Antibody Fv design against a Rhodanobacteraceae DUF4123 protein

The target is a DUF4123 domain-containing protein from Rhodanobacteraceae, and the sequence used may cover only one domain. Its site is largely helical, with flanking loops and short stretches of strand, and mixes aromatic and basic side chains.

Target sequence: MRIVFKHEQQHIYAVLDGCMLAELPQRLQSSGCPCSCLFSGTLDPMLESAAPWLVELPAQAPFTRAILREVWNEHAGILLQTAAEIDLYTVRHHLRRFLRVSGPGGAPMLFRFYDPRAFRITVPRLRQADYKAFIGPLQGVFTEADDTVGALYFTADGAIEGQRLSFQLATTG

Starting Fv: VH: EVKLEESGGGLVQPGGSMKLSCAASGFKIEYYGPDWVRQSPEKGLEWVAEIDEYFGKVAIHYAESVKGRFTVSRDDSKSSVYLQMNSLRAEDTGIYYCSGGERAYWGQGTLVTVSA VL: QVVLTQSPGIMSASPGEKVTITCSASSSVGEQYWFQQKPGTSPKLWIYSASNLISGVPARFRGSGSGTSYSLTISRMEAEDAATYYCQQDFSGTVTFGGGTKLEIK

The two are predicted to dock like this:
């Protein structure tokens, strides 16, 4: 498994599904990586553990390799790529705008865009304006492919369905 | 660089009207859900109104103290947000800030004075 | 509506002193924030989600709390930390601010 971390001018974030990863909040807190829950408020421990968590994945952090090896092809999250000036708060603020959507009859529903299976079905089928708004301040989104061979990479500029890439992780230093 | 710049403040009599503008540059205002916050010595910071958008659905909310008197709007082609203030009262006096990104970005503020 | 009560309203601290500012809510809050404001300037978002520092905020700052009780702590006061600090909460689209705490350097 390889993901290329391109220089200090870029950040990699992950949205990790607490339902798929045991003790995720505790593991993130002890990792030293900047992280934040996407849900609001004071959560009981059960809900907090099942929630989606945003984490910055520095190329040099031991946690980065460990978590990527654990989550890939396990339906446990997605990766986000940004320019270096885009911080955790900006990514969190952006993503939180898309957690709740209107379902049939106007009922509020949770959009689990951080589940790569739901992502691959839903995001490429958005109207072009909504797709571009969803990508927003991000450079792109990586998801596991449904064939387990590589990754899909989604950008605002051209690939609504995503571009298949040879999946590789490279760390600097 | 992200910038917000308010304009349109000044002196107005009770019962009068005033329209504030906020121009944004360095980001697309639709990604950063703008709101208005005012500040006075008596009440400190007070949220006034927001105009936000989720998947093309516009949501507008007002503080109870201004509901029915103030109207927020935006013009995405001009990257601008507006606050129309009607039936102004002395207690509406303060510095009005435009902000965005859940108050991560703030303008310099524009002073509104409501005085008989 | 959720009322936020900050304490103290005004305080002074010497360089190097530990500072704690509290914010008490009348009922549970949703998102909880702290802002720093210096005279003649706009407020700056300082802490979000109760405990996360905004990028560039010095590591001597710490936010903590849950439910109805929140605090902002400065481990070692510095002259540049003199400012007014506001807590804010957002619950179901309703935003309220505390009355502020003016922190002065001795």
């Amino acid at each position: 498994m390889r993901i290329v971390f391109k220089h200090e001018q870029q950040h990699i974030y992950a949205v990790l599904d607490g339902c798929m990863l045991a003790e995720l909040p505790q593991r993130l807190q002890s990792s030293g990586c900047p992280c934040s829950c996407l849900f609001s408020g004071t959560l009981d421990p059960m809900l907090e553990s099942a929630a989606p968590w945003l984490v910055e994945l520095p190329a040099q952090a031991p946690f980065t390799r460990a978590i990527l090896r654990e989550v890939w092809n396990e339906h446990a999250g997605i990766l986000l790529q940004t320019a270096a000036e885009i911080d955790l708060y900006t990514v969190r603020h952006h993503l939180r705008r898309f957690l709740r959507v209107s379902g049939p009859g106007g009922a509020p529903m949770l959009f689990r865009f951080y589940d790569p299976r739901a992502f691959r079905i839903t995001v490429p089928r958005l109207r072009q304006a909504d797709y571009k708004a969803f990508i927003g301040p991000l450079q792109g989104v990586f998801t596991e492919a449904d064939d387990t061979v590589g990754a899909l990479y989604f950008t605002a500029d051209g690939a609504i369905e995503g571009q298949r890439l040879s999946f590789q992780l490279a760390t600097t230093g | 660089e992200v910038k917000l710049e308010e304009s349109g403040g000044g002196l107005v009599q009770p019962g009068g009207s005033m329209k504030l503008s906020c121009a944004a540059s360095g980001f697309k205002i639709e990604y950063y859900g703008p709101d208005w916050v005012r500040q006075s010595p008596e009440k400190g910071l007070e949220w006034v109104a927001e105009i936000d958008e989720y998947f093309g659905k516009v949501a507008i909310h007002y503080a109870e103290s201004v509901k029915g008197r103030f109207t927020v709007s935006r013009d995405d082609s001009k990257s601008s947000v507006y606050l129309q203030m009607n039936s102004l009262r002395a207690e509406d006096t303060g510095i009005y800030y435009c902000s965005g990104g859940e108050r991560a970005y703030w303008g310099q503020g524009t002073l509104v004075t409501v005085s008989a | 509506q959720v009322v936020l009560t900050q304490s103290p309203g005004i305080m002074s601290a010497s360089p190097g002193e530990k500072v704690t500012i509290t914010c008490s809510a009348s009922s549970s809050v949703g998102e909880q924030y702290w802002f720093q404001q210096k005279p003649g300037t706009s407020p700056k978002l300082w802490i979000y989600s109760a405990s996360n520092l905004i990028s560039g905020v010095p590591a001597r700052f710490r936010g903590s709390g849950s439910g109805t009780s929140y605090s902002l702590t400065i481990s070692r006061m510095e002259a540049e930390d003199a400012a007014t600090y506001y807590c804010q909460q957002d619950f179901s689209g309703t935003v309220t601010f505390g009355g502020g705490t003016k922190l002065e350097i001795k």

Binder residues are marked VH or VL and numbered sequentially along each chain, not by an antibody scheme. Unmarked residues belong to the target. All structures and binding outcomes here are computed, not measured. Each design is built on the best one so far, the current lead, and compared with it.

Design 1 combines VL Tyr48 to Ile with VL Ser49 to Trp and is predicted to be severely damaging. In the current lead, the framework residue VL Tyr48 rests against Tyr89 and Arg92, while VL Ser49 in CDR-L2 only grazes Ser36 and Arg92. The variant cannot be placed reliably on the target. Either the lost ring or the added bulk beside it could be responsible.

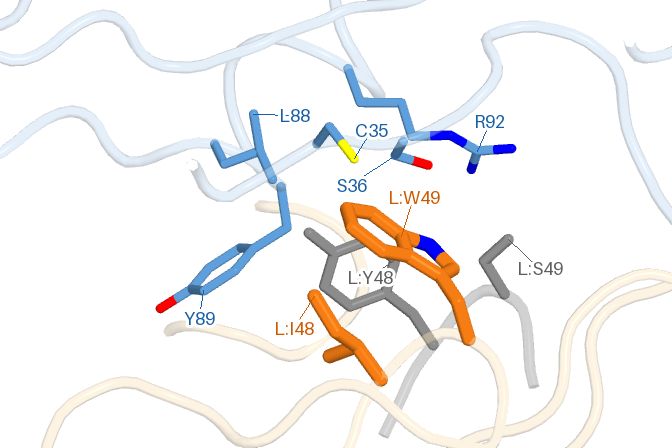
VL Tyr48 to Ile and VL Ser49 to Trp near Ser36, Tyr89 and Arg92, with old side chains gray, new ones orange and target residues blue. Throughout, dashed lines are the polar contacts of just the one model drawn; a bond that most other predictions lack is treated as absent in the text.

Design 2, VH Tyr54 to Trp with VL Glu31 to Tyr, greatly underperforms in silico. VH Tyr54 in CDR-H2 only brushes Arg97, whereas VL Glu31 in CDR-L1 hydrogen bonds to Ser40 and forms salt bridges with Arg92 and Arg96. No dependable complex emerges. Removing a negative charge between arginines is a plausible cause, although the edits are not separated.

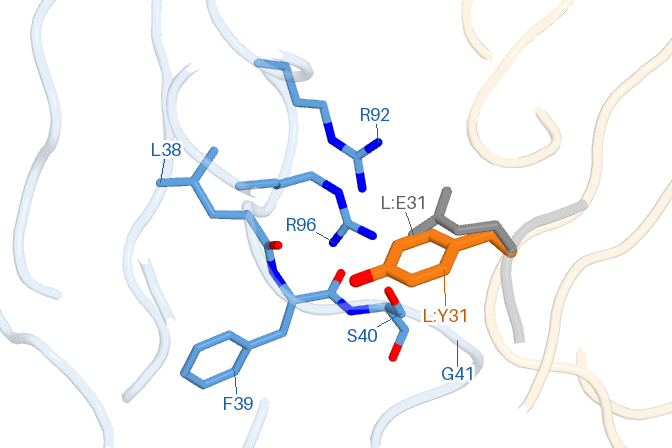
VL Glu31 to Tyr, overlaid on the earlier pose, with Ser40, Arg92 and Arg96.

Design 3 changes VL Ile54 to Val and is inferior by the score. The isoleucine, in CDR-L2, lies against Tyr89, but valine keeps no consistent target contact. One carbon shorter, it apparently cannot reach the ring.

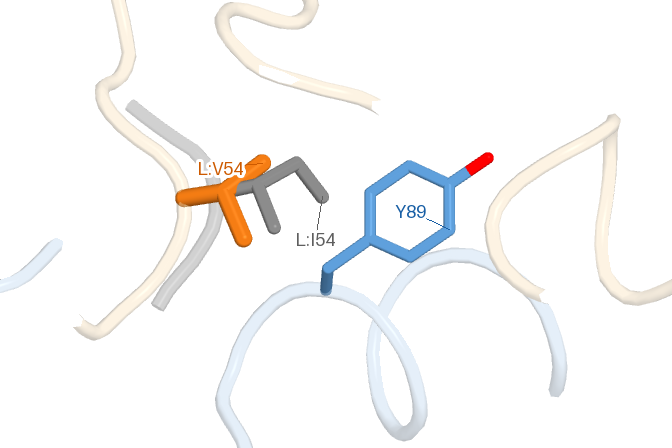
VL Ile54 to Val beside Tyr89.

Design 4 pairs VH Asp52 to Trp with VL Asn52 to Pro and is computed to be highly unfavorable. VH Asp52 in CDR-H2 forms a salt bridge with Arg97, and VL Asn52 in CDR-L2 hydrogen bonds to the Cys35 backbone. Tryptophan lacks the charge and proline cannot donate a hydrogen bond, so either could explain why the variant's placement becomes uncertain.

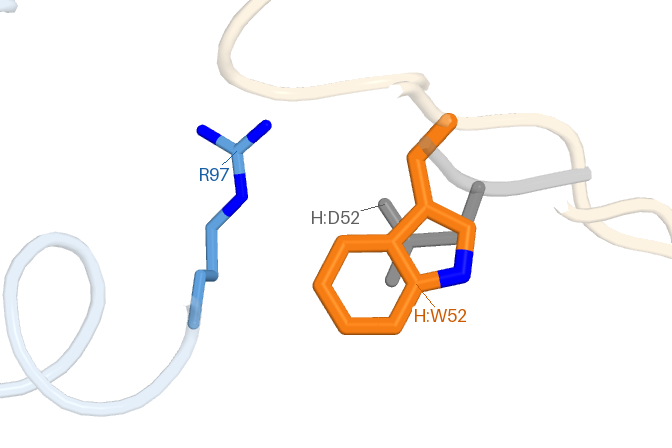
VH Asp52 to Trp beside Arg97.

In design 5, VH Glu53 to Lys and VL Gly30 to Asp are together expected to reduce affinity. Both keep their backbone hydrogen bonds, from CDR-H2 to Arg97 and from CDR-L1 to Gly41. The new aspartate also touches Ser40, and VH Glu102 gains a hydrogen bond to His93. These contacts do not explain the decline.

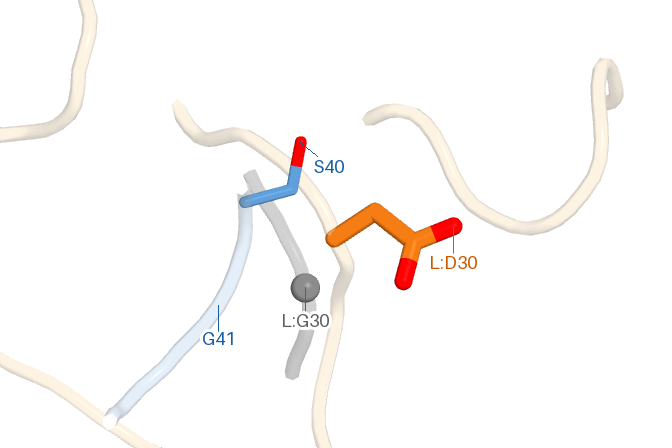
VL Gly30 to Asp with Ser40 and Gly41.

Design 6, VL Glu31 to Thr with VL Ser55 to Gln, is far inferior by the score. VL Ser55 in CDR-L2 has only marginal contact with Asp87, so suspicion falls on the threonine, which is short, neutral and unable to form salt bridges with Arg92 and Arg96. There is no trustworthy model of the new contacts to confirm this.

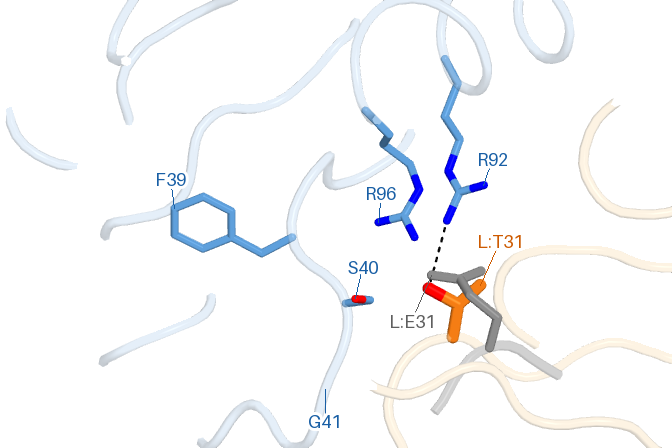
VL Glu31 to Thr near Ser40, Arg92 and Arg96.

Design 7 makes the single edit VL Glu31 to Gly and is expected to reduce affinity sharply. Glycine removes the side chain that engages Ser40, Arg92 and Arg96, and the binding mode becomes unclear. This isolates the glutamate's importance and suggests that its loss could also account for designs 2 and 6.

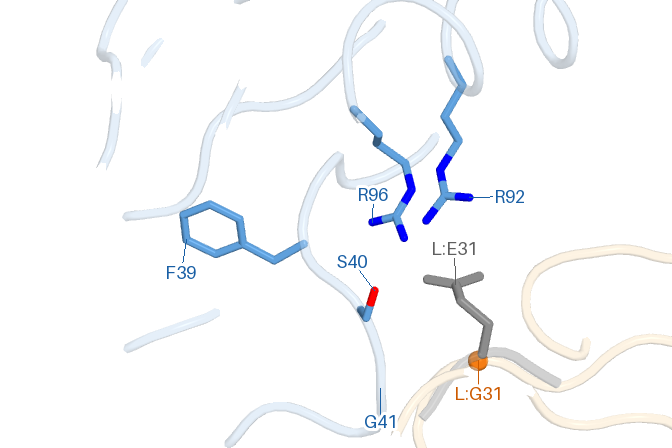
VL Glu31 to Gly, overlaid on the earlier pose, with Ser40, Arg92 and Arg96.

Design 8, VL Tyr48 to Ser, is predicted to be very damaging. Serine retains a hydroxyl but lacks the ring that meets Tyr89 and Arg92, and the Fv finds no reliable orientation. The broad aromatic surface is probably what matters.

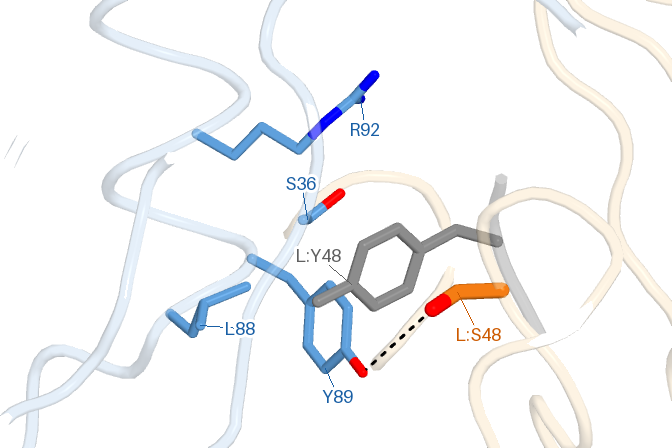
VL Tyr48 to Ser near Leu88, Tyr89 and Arg92.

Design 9 joins VL Gly30 to Tyr with VL Ile54 to Tyr and underperforms in silico by a wide margin. The glycine bonds backbone to backbone with Gly41, and the isoleucine contacts Tyr89. Large rings might crowd either spot, but the predicted complex is too uncertain to tell.

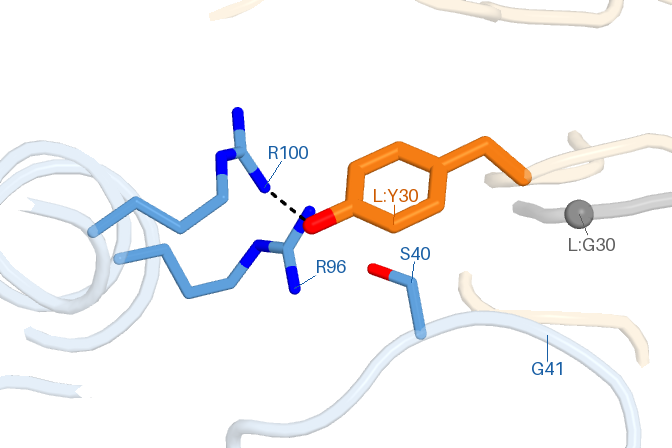
VL Gly30 to Tyr with Ser40, Gly41, Arg96 and Arg100.

Design 10, VL Tyr48 to Val with VL Asn52 to Thr, is computed to be strongly unfavorable. It replaces both the ring against Tyr89 and Arg92 and the amide bonded to Cys35, and yields no credible pose. Either edit may contribute, but the result fits a need for tyrosine's ring at VL position 48. The starting Fv remains the current lead.

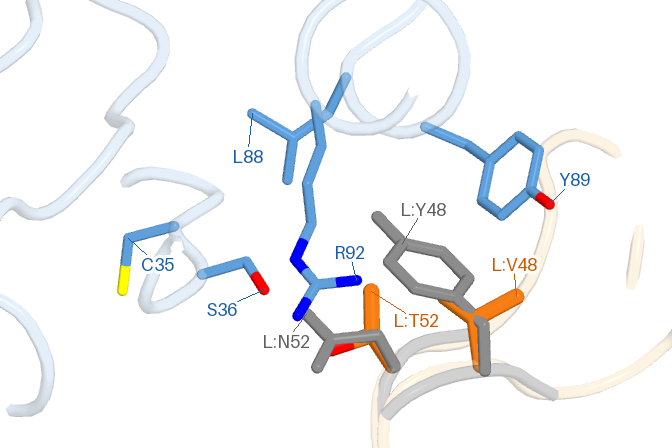
VL Tyr48 to Val and VL Asn52 to Thr, overlaid on the earlier pose, with Cys35, Tyr89 and Arg92.

Design 11 changes VH Tyr54 to Val and outperforms the current lead in silico. Where tyrosine only skims Arg97, valine settles against both Arg97 and Phe98. A compact, branched hydrophobic group seems to fit this surface more closely. The edit is carried forward.

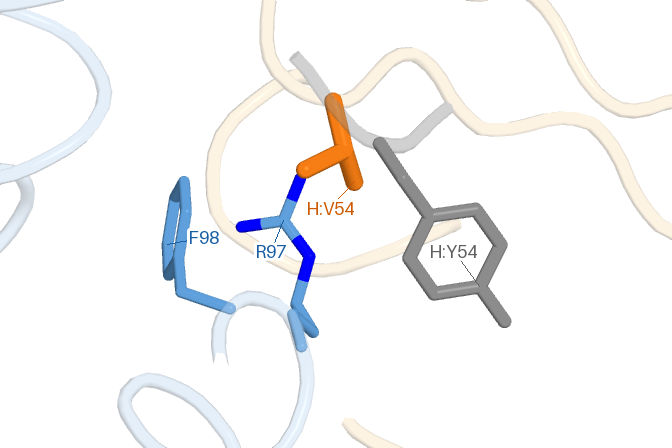
VH Tyr54 to Val with Arg97 and Phe98.

Design 12, VH Tyr105 to Arg with VL Ile54 to Val, is computed to be unfavorable. In the current lead, VH Tyr105 in CDR-H3 hydrogen bonds to Thr90 and VL Ile54 meets Tyr89. Neither replacement holds a stable contact. The valine already underperforms alone, so the arginine's share is unknown. Neither edit is kept.

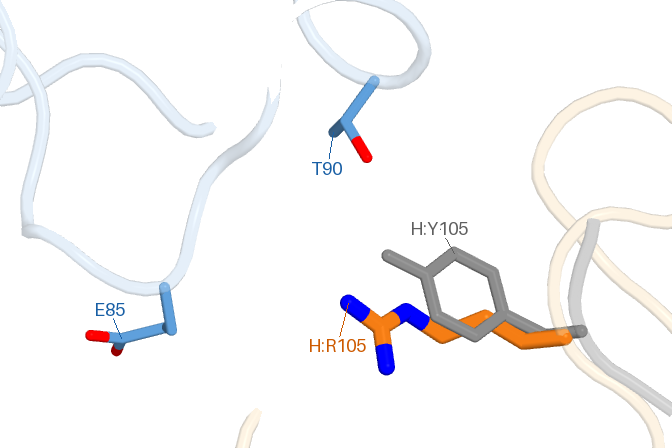
VH Tyr105 to Arg near Glu85 and Thr90.

Design 13 combines VH Tyr31 to Phe with VH Ala104 to Gly and is superior by the score. In CDR-H1, phenylalanine stays against Gly136 but, in this model, lacks the tyrosine's Pro137 contact and backbone hydrogen bond to Arg97. In CDR-H3, glycine reduces the alanine's packing against Tyr89 to a light touch. The contacts do not account for the gain, and neither edit can be credited alone. Both enter the current lead.

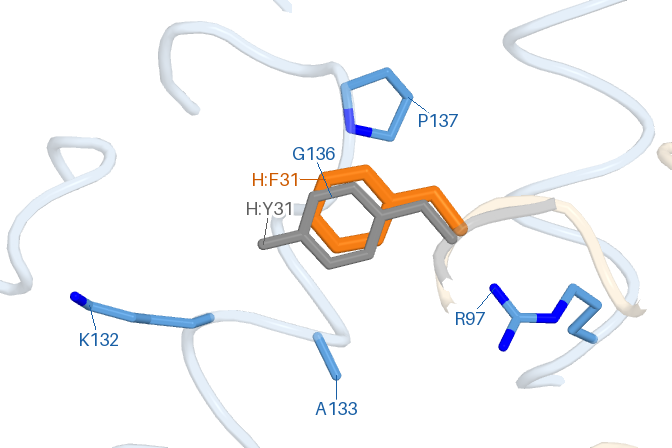
VH Tyr31 to Phe with Arg97, Ala133, Gly136 and Pro137.

Design 14, VH Phe31 to Lys with VH Gly104 to Val, is predicted to be highly damaging. Lysine makes a backbone hydrogen bond to Arg97 but gives up Gly136, while valine restores packing against Tyr89. Nearby, VH Glu102 trades a salt bridge with Arg96 for a hydrogen bond to His93, and VH Tyr105 loses its bond to Thr90. Positive charge near a basic surface or a shifted CDR-H3 could be the cause. Both edits are dropped.

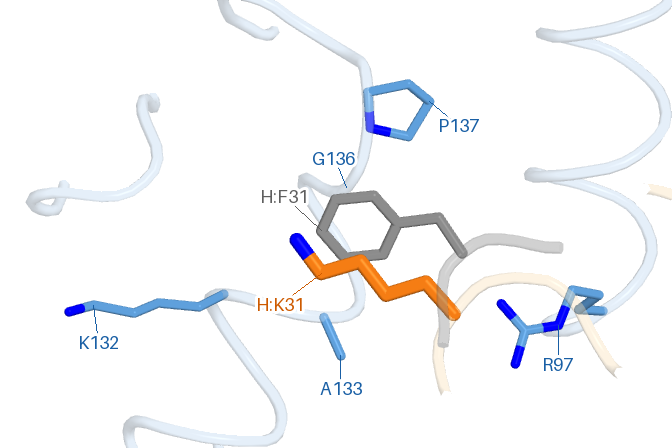
VH Phe31 to Lys with Arg97, Lys132 and Gly136.

In design 15, VH Gly101 to Asn and VH Glu102 to Gly are together expected to enhance affinity. Both CDR-H3 positions keep their backbone hydrogen bonds to Tyr89. Asparagine adds packing against Tyr89 and Thr90 and a hydrogen bond to Thr90, as VH Tyr105 loses its own. Glycine gives up the Arg96 salt bridge and replaces packing against His93 with a backbone hydrogen bond. A closer fit to the helix may outweigh the lost charge pair. Both edits are carried forward.

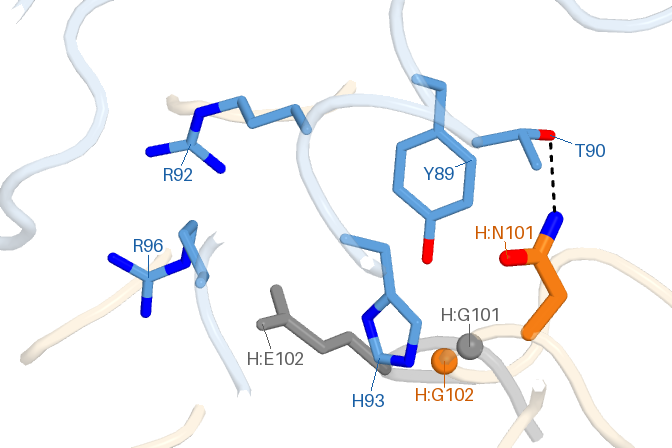
VH Gly101 to Asn and VH Glu102 to Gly with Tyr89, Thr90, His93 and Arg96.

Design 16, VH Gly56 to Asn, is predicted to be tolerated, with essentially no change. This CDR-H2 position retains its backbone hydrogen bond to Asp130, and the new side chain reaches Arg127 without evident benefit. The edit is not kept.

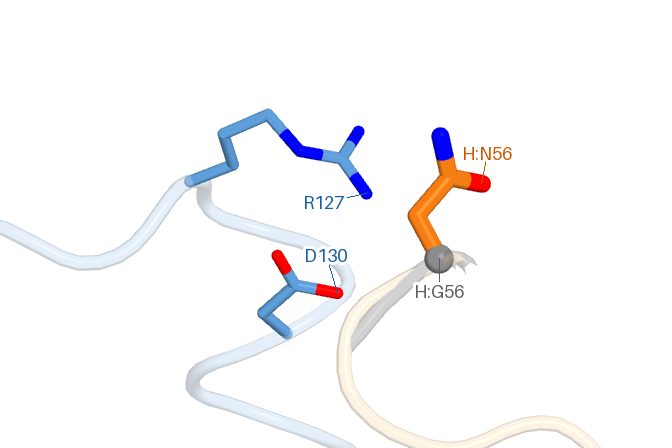
VH Gly56 to Asn with Arg127 and Asp130.

The best overall is design 15, which has a confidently predicted interface and is far superior to the start by the score. Its VL is unchanged, and its VH carries Tyr31 to Phe, Tyr54 to Val, Gly101 to Asn, Glu102 to Gly and Ala104 to Gly.

Final Fv: VH: EVKLEESGGGLVQPGGSMKLSCAASGFKIEFYGPDWVRQSPEKGLEWVAEIDEVFGKVAIHYAESVKGRFTVSRDDSKSSVYLQMNSLRAEDTGIYYCSGNGRGYWGQGTLVTVSA VL: QVVLTQSPGIMSASPGEKVTITCSASSSVGEQYWFQQKPGTSPKLWIYSASNLISGVPARFRGSGSGTSYSLTISRMEAEDAATYYCQQDFSGTVTFGGGTKLEIK

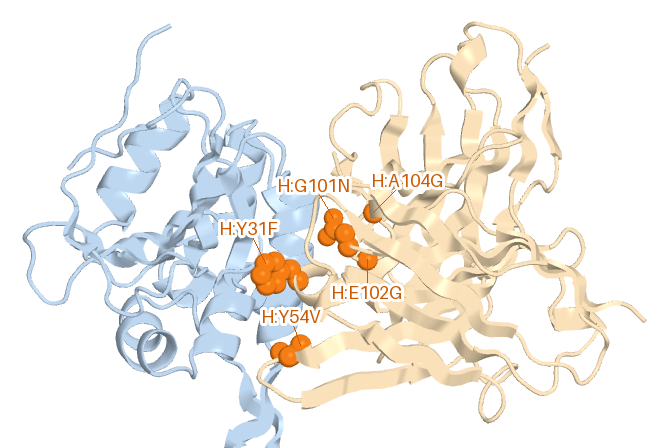
The whole final complex, with the target pale blue, the binder pale orange and side chains that differ from the start as orange spheres.

Against this target, the predictions favor a binder that surrounds Tyr89 and offers acids to the nearby arginines. The clearest preferences come from single edits: acidic VL Glu31 for Arg92 and Arg96, aromatic VL Tyr48 for Tyr89 and Arg92, VL Ile54 long enough to reach Tyr89, and compact VH Val54 against Arg97 and Phe98. The final model also pairs VH Asp52 with Arg97 and seats VH Phe55 among Phe98, Val101, Phe111, Leu126 and Phe134, although the former is never edited alone and the latter never at all.

Paired edits favor VH Phe31 with VH Gly104, and polar VH Asn101 with VH Gly102. The predictions argue against removing the VL Glu31 charge or shrinking VL Tyr48 or VL Ile54 and, less certainly, against replacing VL Gly30 or combining lysine at VH position 31 with valine at VH position 104. An added contact does not by itself make a better design in these models.